Designing a minibinder against a tail assembly chaperone

The target was a tail assembly chaperone, or possibly one domain of it. Its binding site was mostly helical, with a hydrophobic middle bordered by polar side chains and loops. The binder was a 64-residue minibinder with two helices. All structures and outcomes were computed, with each change judged from a predicted complex and none measured.

Target sequence: MSFKVTLSERLPDFQLPVKFVLPNGVEATFAFTVKALTSSELNATLKNAEKQTGAQFVKSLASGWELEDEFNDENINKLVDSYPAVVGGLISTYTQALAGYRVKN

Starting binder sequence: DEDEAEILEALIRAMFRIFRRIIRRYRERNGGGDEEYYKRLVREFERVEKENQKILEELLEEQQ

The two are predicted to dock like this:
Amino acid sequence: MSFKVTLSERLPDFQLPVKFVLPNGVEATFAFTVKALTSSELNATLKNAEKQTGAQFVKSLASGWELEDEFNDENINKLVDSYPAVVGGLISTYTQALAGYRVKN
Amino acid sequence: DEDEAEILEALIRAMFRIFRRIIRRYRERNGGGDEEYYKRLVREFERVEKENQKILEELLEEQQ
Repeated sequence: MSFKVTLSERLPDFQLPVKFVLPNGVEATFAFTVKALTSSELNATLKNAEKQTGAQFVKSLASGWELEDEFNDENINKLVDSYPAVVGGLISTYTQALAGYRVKN
Repeated sequence: DEDEAEILEALIRAMFRIFRRIIRRYRERNGGGDEEYYKRLVREFERVEKENQKILEELLEEQQ
């Protein structure tokens, strides 16, 4: 899909595969569909960070996931309760994507 | 681009604080069963936080 620039809409969402480590040392992968947040949206997220629940925080960055389950507060809370490491992976991978990860260029 | 790096640094710090709060709530809601798992989870995330800080420092150095 080509990129569409509008004054009132943000960029299209994209897939973000997140890697995280389980307690037994096994590496797992979980894919979110994430929002391409603008600088002003990132600032808004920062200002609201202390007020957000785990599900609200996930929804501030993501619009969906690879699961067949509905992407809603109830199911997001279940994911976070079962696999808190996946939130850590989401944060790590998302911030690296935003920085335009240039370490080996 | 300096403004981008400063925003990202602040975002990273805030998001790791959010993660620590999520872990604390998880322990409280689920009865605190596997304390070793929680400690390892926090340690792993602190390591990732430090790695992200290094990446941001490298970006700032490249812009000089």

At the start, the binder's first helix laid L11, M15, I18 and F19 along the target's L46, F57, V87 and I91, while its second helix ran past the target's A85, G88 and S92. Each trial altered the best design so far and was compared with it. Changes always refer to binder residues.

Trial 1 made L11Y, in the first helix, which was expected to enhance affinity. Leucine had rested against the target's L46, whereas tyrosine also reached the target's L42, T45 and Y94. The larger ring probably filled space that leucine had left open. Y11 was carried forward.

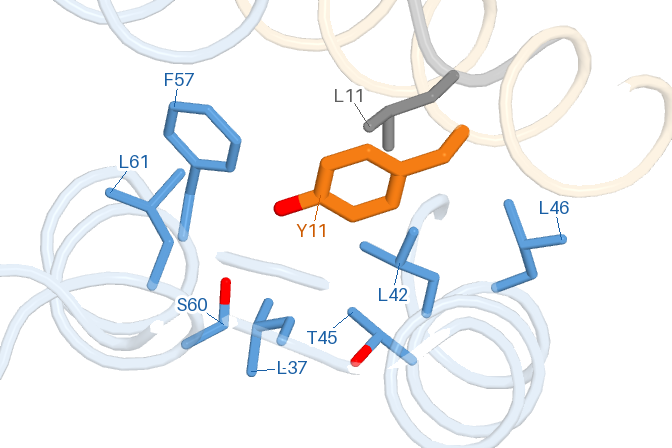
L11Y beside the target's L42, T45 and L46, with the old side chain gray, the new one orange and target residues blue. Throughout, dashed lines are the polar contacts of just the one model drawn; the text goes by what most predictions agree on, which may be fewer bonds.

Trial 2 paired E4D with A5V, and predicted affinity rose. Near the binder's N terminus, E4 had only grazed the target's S39 and R102, but the shorter aspartate formed a hydrogen bond with S39. Position 5 had no lasting contact either way. The new bond was a plausible cause, though the pair was never separated. Both changes were kept.

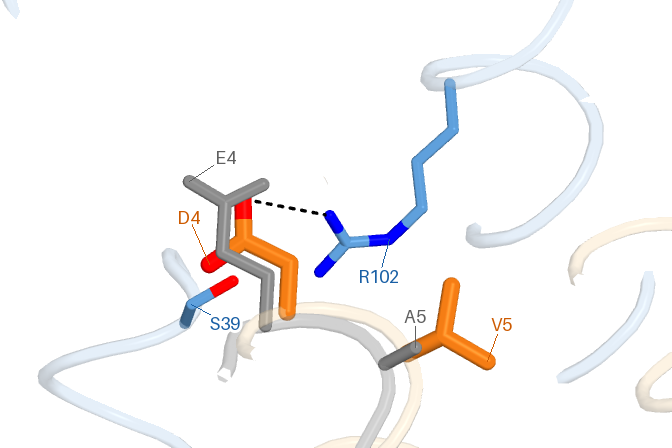
E4D and A5V with the target's S39 and R102.

In trial 3, R21H was expected to reduce affinity. The binder's arginine had donated hydrogen bonds to the backbone of the target's loop at E50 and Q52, and histidine held no stable contact. It was probably too short to reach those carbonyls, so R21 stayed.

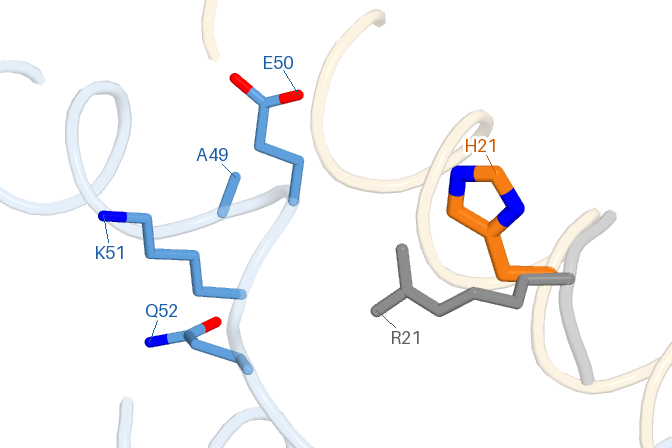
R21H beside the target's loop from A49 to Q52.

Trial 4 combined A10Q, R21H and I22L, and a large fall in affinity was predicted. Glutamine at position 10 met the target's L46, as alanine had. H21 again lost the loop bonds, and L22 gave up isoleucine's contacts with the target's V80, P84 and V87. Since R21H alone had cost less, the other changes probably added to the damage, perhaps through leucine's different branching. None was kept.

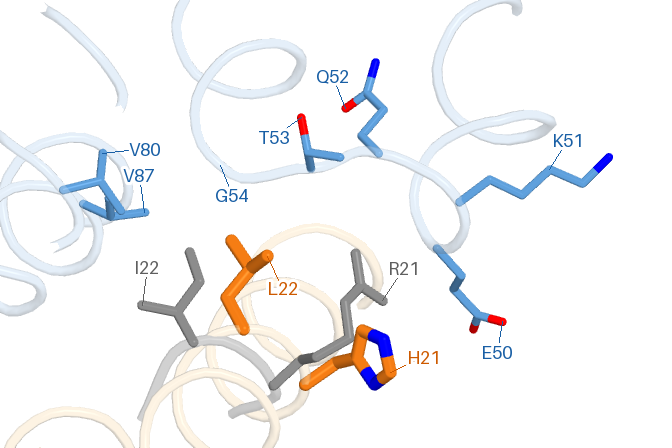
I22L and R21H with the target's E50, Q52, V80 and V87.

Trial 5 introduced I22V and E44Q, which together were expected to enhance affinity. Valine preserved isoleucine's contacts with the target's V80, P84 and V87. In the second helix, E44 had hardly met the target, whereas glutamine lay against the target's A85 and G88 and hydrogen-bonded to the A85 backbone. An amide can donate to a carbonyl as a carboxylate cannot, which may explain the gain. Both were adopted, although the binder's E51 lost a hydrogen bond to the target's Q96.

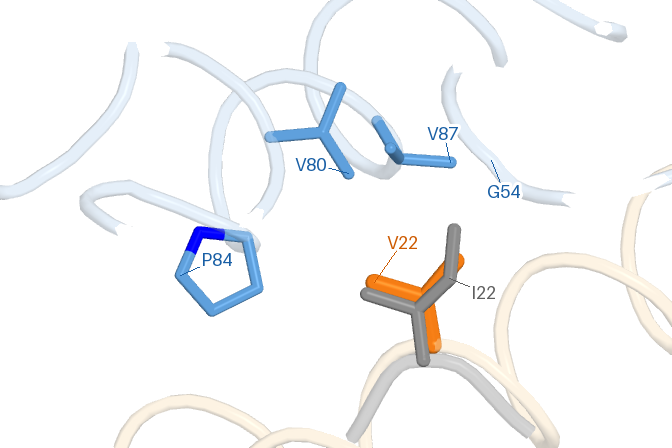
I22V among the target's V80, P84 and V87.

V22Y and Y37K, in trial 6, were expected to reduce affinity greatly. The binder could no longer be placed on the target with confidence, so there were no new contacts to read. Tyrosine may have been too bulky for valine's niche. Alternatively, the binder may have needed Y37, which had covered the target's L22, P23 and P84 and hydrogen-bonded to the backbone of its V21. Both changes were dropped.

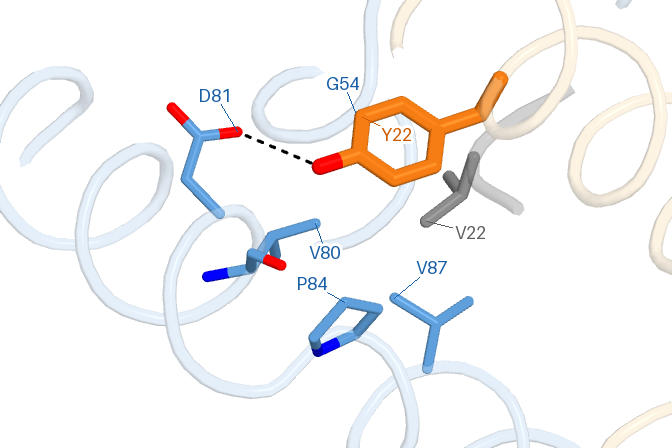
V22Y with the target's V80, D81, P84 and V87.

Trial 7 tried L8M and R17K, leaving predicted affinity about the same. Methionine leaned on the target's L98 as leucine had, and lysine maintained the salt bridge to the target's E50. Each preserved the chemistry of its position, and neither was taken up.

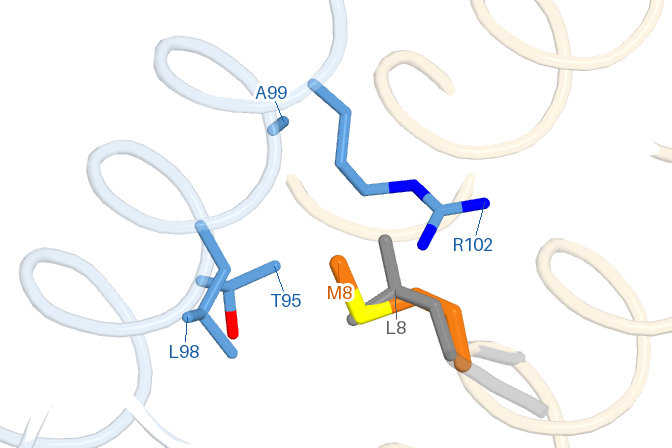
L8M near the target's T95, L98, A99 and R102.

With A14N and Y26L in trial 8, expected affinity dropped sharply. A14 had only brushed the target's L46 and A49, and asparagine pressed against both. L26 retained tyrosine's contact with the target's P84 and added D81. However, the binder's R17 lost its salt bridge to the target's E50, and V22 left the target's V80 and P84. A larger, polar residue at position 14 may have displaced the helix, but losing the ring at 26 could also have mattered. The pair was rejected.

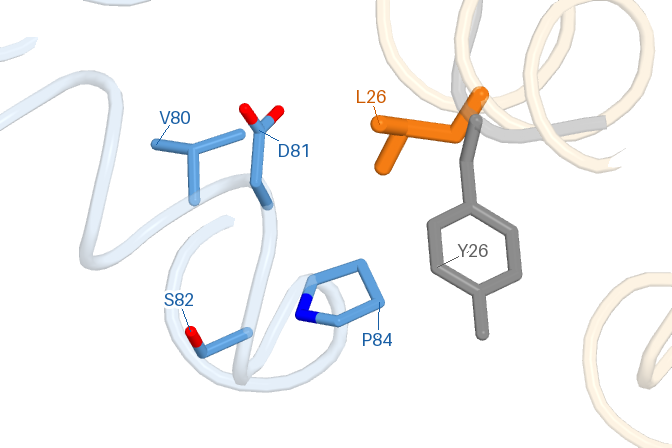
Y26L beside the target's D81 and P84.

Trial 9 made I7G and R29F, which were expected to reduce affinity substantially. I7 had nestled against the target's S39, L42 and N43, a patch that glycine scarcely reached. Phenylalanine lost R29's salt bridge to the target's D81 and found no replacement. Either loss could have counted, as could glycine's tendency to destabilize helices. Neither change survived.

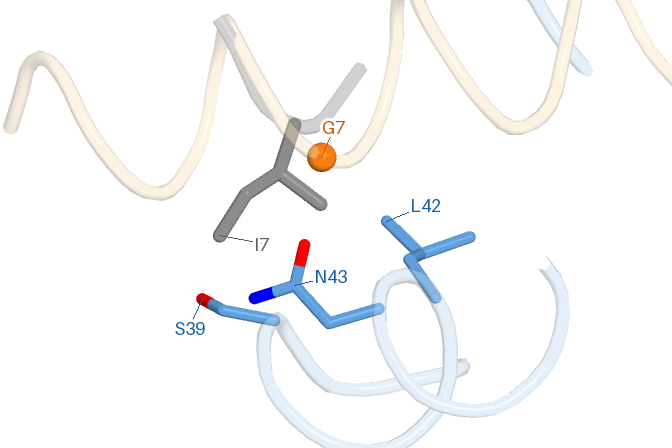
I7G with the target's S39, L42 and N43.

Trial 10 tested I18F alone, and affinity was expected to stay roughly level. The ring held isoleucine's contacts with the target's Q52 and F57 and extended to its T53, G54 and V87. Meanwhile the binder's V22 lost the target's V87, and L8 lost the target's L98, perhaps offsetting the wider coverage. I18 remained in the best design so far.

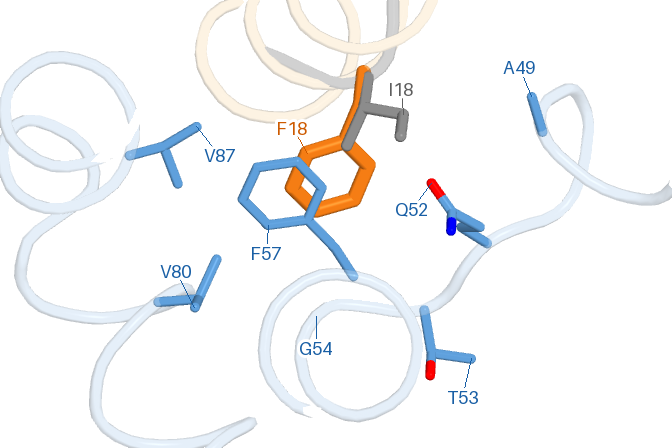
I18F among the target's Q52, T53, G54, F57 and V87.

In trial 11, F16L, I18F and V48I were together expected to enhance affinity. F18 spread over the same patch as in trial 10, while L16 largely withdrew from the target's I91. In the second helix, position 48 traded the target's I91 for G88 and stayed against its S92. The binder's R21 also gained a salt bridge to the target's E50, and E62 reached the target's V103. Because I18F alone had been neutral, the gain probably required at least one of the other changes. All three were carried forward.

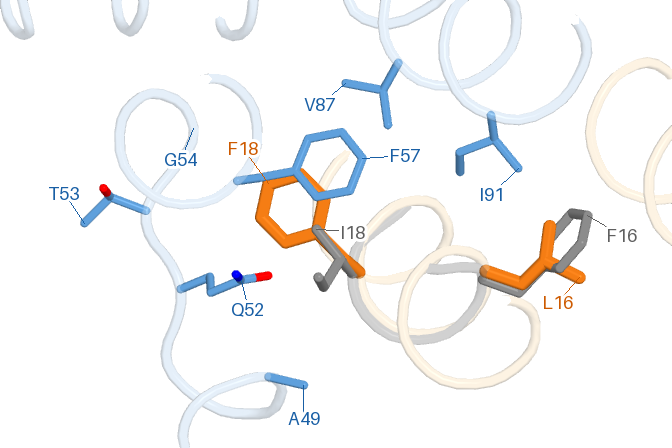
I18F and F16L with the target's Q52, F57, V87 and I91.

Trial 12 brought L41S and L59A into the second helix, and predicted affinity fell steeply. L41 had covered the target's P84 and A85, which the small, polar serine only skimmed. L59 had been marginal, near the target's A99 and V103, and alanine made no lasting contact. The binder's R21 also lost its salt bridge. Uncovering P84 and A85 seemed the likelier cause, though it was not isolated. Both leucines stayed.

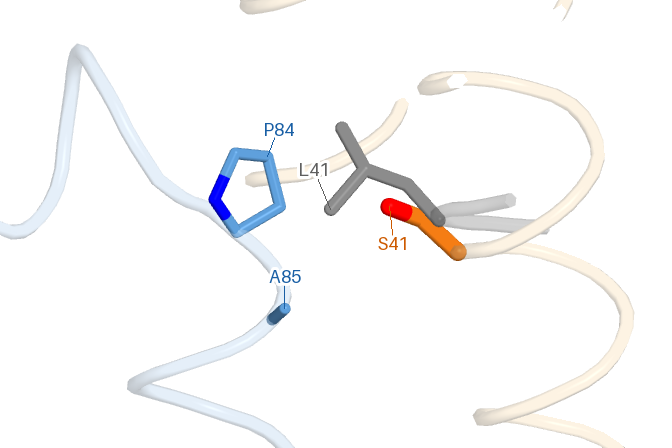
L41S beside the target's P84 and A85.

D4I, I7Y and V22I made up trial 13 and were expected to reduce affinity. I4 could not form aspartate's hydrogen bond to the target's S39. Y7 met the target's S39 and N43 but lost L42, and I22 met its V80 and P84 but lost V87. The binder's R21 also let go of the target's A49 and E50. With losses so scattered, no single change could be blamed, and all were discarded.

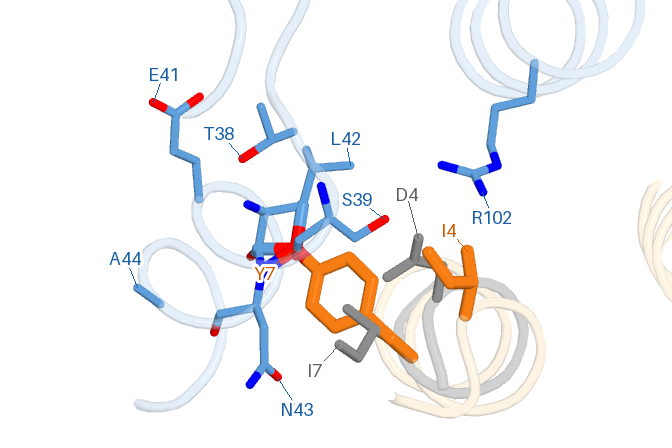
I7Y and D4I with the target's S39, L42, N43 and R102.

For Y26W, in trial 14, no real change in affinity was predicted. Tryptophan lay against the target's P84 just as tyrosine had. Aromatic rings stack well on proline, and the larger one apparently found nothing more to grip. Y26 was retained.

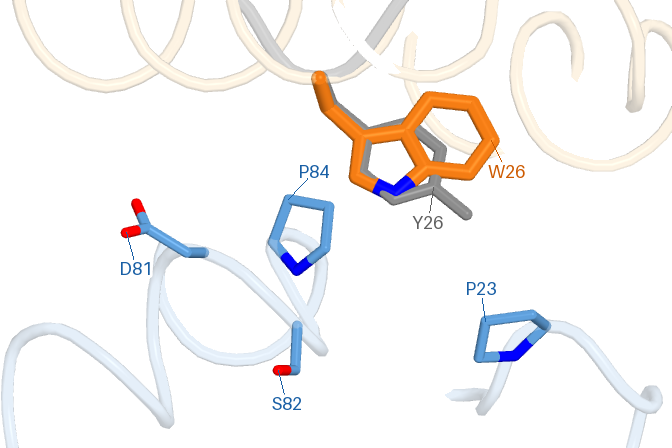
Y26W near the target's P23, D81 and P84.

Trial 15 made R13K, which was expected to leave affinity essentially unchanged. Neither side chain engaged the target, and the positive charge was conserved. The binder kept R13.

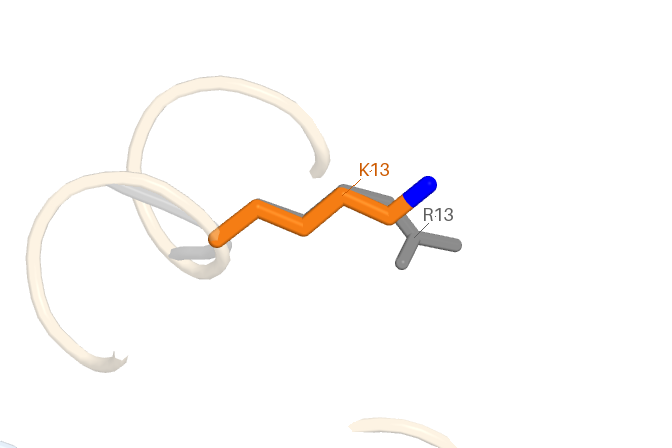
R13K, with no target residue close enough to be drawn.

Trial 16 joined D3E with I7Q and lowered predicted affinity. Position 3 stayed clear of the target. Q7 still touched the target's S39 but lost L42 and N43, suggesting that a flexible, polar side chain suited this patch less well than isoleucine. The pair was set aside.

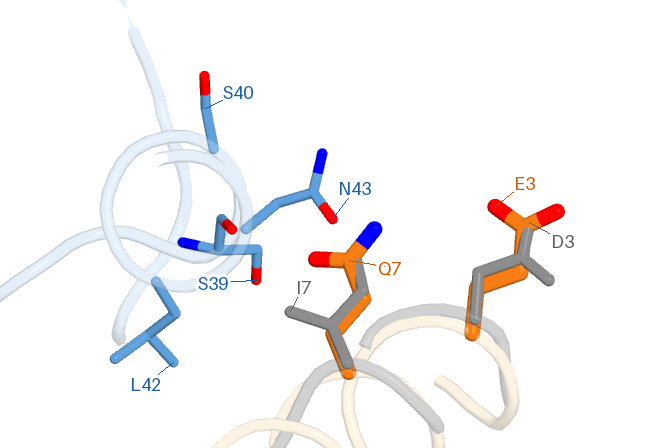
I7Q and D3E with the target's S39, L42 and N43.

In trial 17, Y11F and N30M were expected to reduce affinity greatly. Phenylalanine kept the target's L42 and lay against its T45 and L46, but lost its Y94. Position 30 had no stable contact before or after. The binder's I7 also lost the target's N43, and F18 lost the target's Q52 and T53. The tyrosine hydroxyl may have helped seat the helix, but no hydrogen bond from it was seen, and N30M might have acted through the binder's fold. Neither was kept.

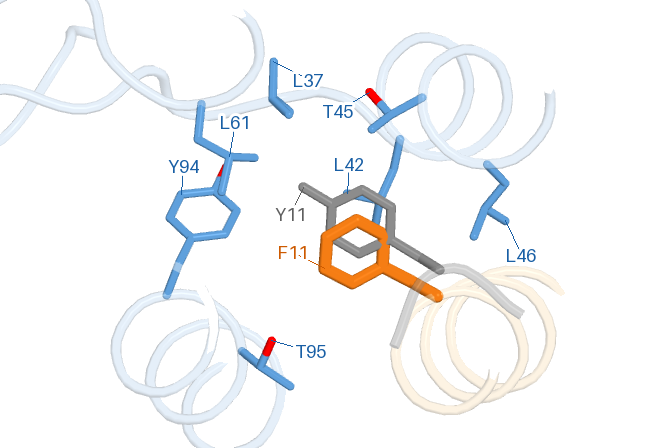
Y11F among the target's L42, T45, L46 and Y94.

I7V, in trial 18, made little difference to expected affinity. Valine preserved the contacts with the target's S39, L42 and N43, so a compact, branched hydrophobic side chain appeared sufficient. I7 stayed.

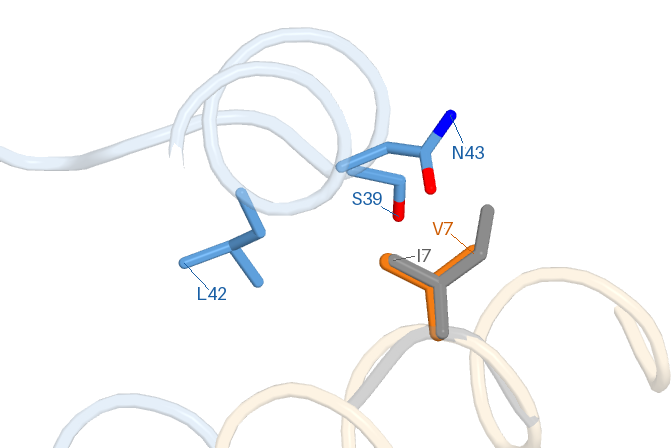
I7V with the target's S39, L42 and N43.

Trial 19 combined M15A and I55L, and affinity was predicted to hold about steady. Alanine still met the target's F57 and I91, suggesting that methionine's length was dispensable. Position 55 shifted from the target's Q96 to its A99. The binder's Y11 lost the target's Y94, so that contact alone was unlikely to explain trial 17. The changes were not adopted.

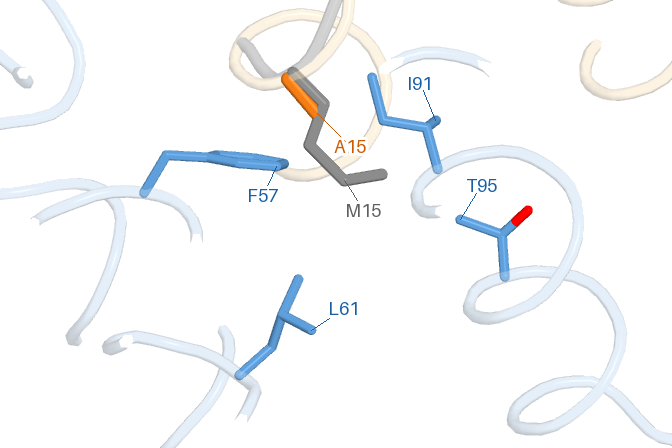
M15A with the target's F57 and I91.

The best design overall came from trial 11 and carried E4D, A5V, L11Y, F16L, I18F, I22V, E44Q and V48I. Its modelled interface was confident, and it was expected to bind far more strongly than the starting design.

Final binder sequence: DEDDVEILEAYIRAMLRFFRRVIRRYRERNGGGDEEYYKRLVRQFERIEKENQKILEELLEEQQ

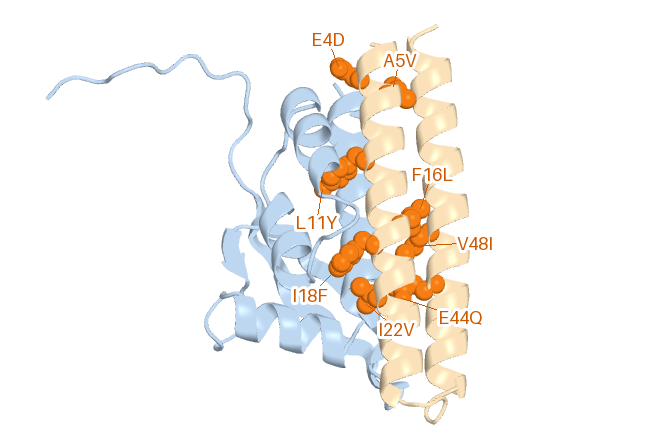
The final complex, with the target pale blue, the binder pale orange and side chains that differ from the start shown as orange spheres.

For this target, the predictions favored a largely hydrophobic first helix with side chains sized to each patch. The clearest evidence supported tyrosine at binder position 11, beside the target's L42, and arginine at 21, reaching the target's loop around E50. Position 7 suited isoleucine or valine, position 22 valine, and position 26 tyrosine or tryptophan against the target's P84. Position 18 accepted isoleucine or phenylalanine, and 15 tolerated alanine. Combined changes gave weaker support to D4 and Q44 as hydrogen-bonding partners, to L16 with I48, to a positive charge at 29 facing the target's D81, and to Y37 and L41 around the target's P84.

The predictions argued against histidine at binder position 21. Although tested only alongside other changes, they also discouraged glycine, glutamine or tyrosine at 7, phenylalanine at 11, asparagine at 14, leucine or tyrosine at 22, and small or polar replacements for the hydrophobic cover at 37 and 41. Added bulk was favored only where it improved the fit without disturbing neighboring contacts.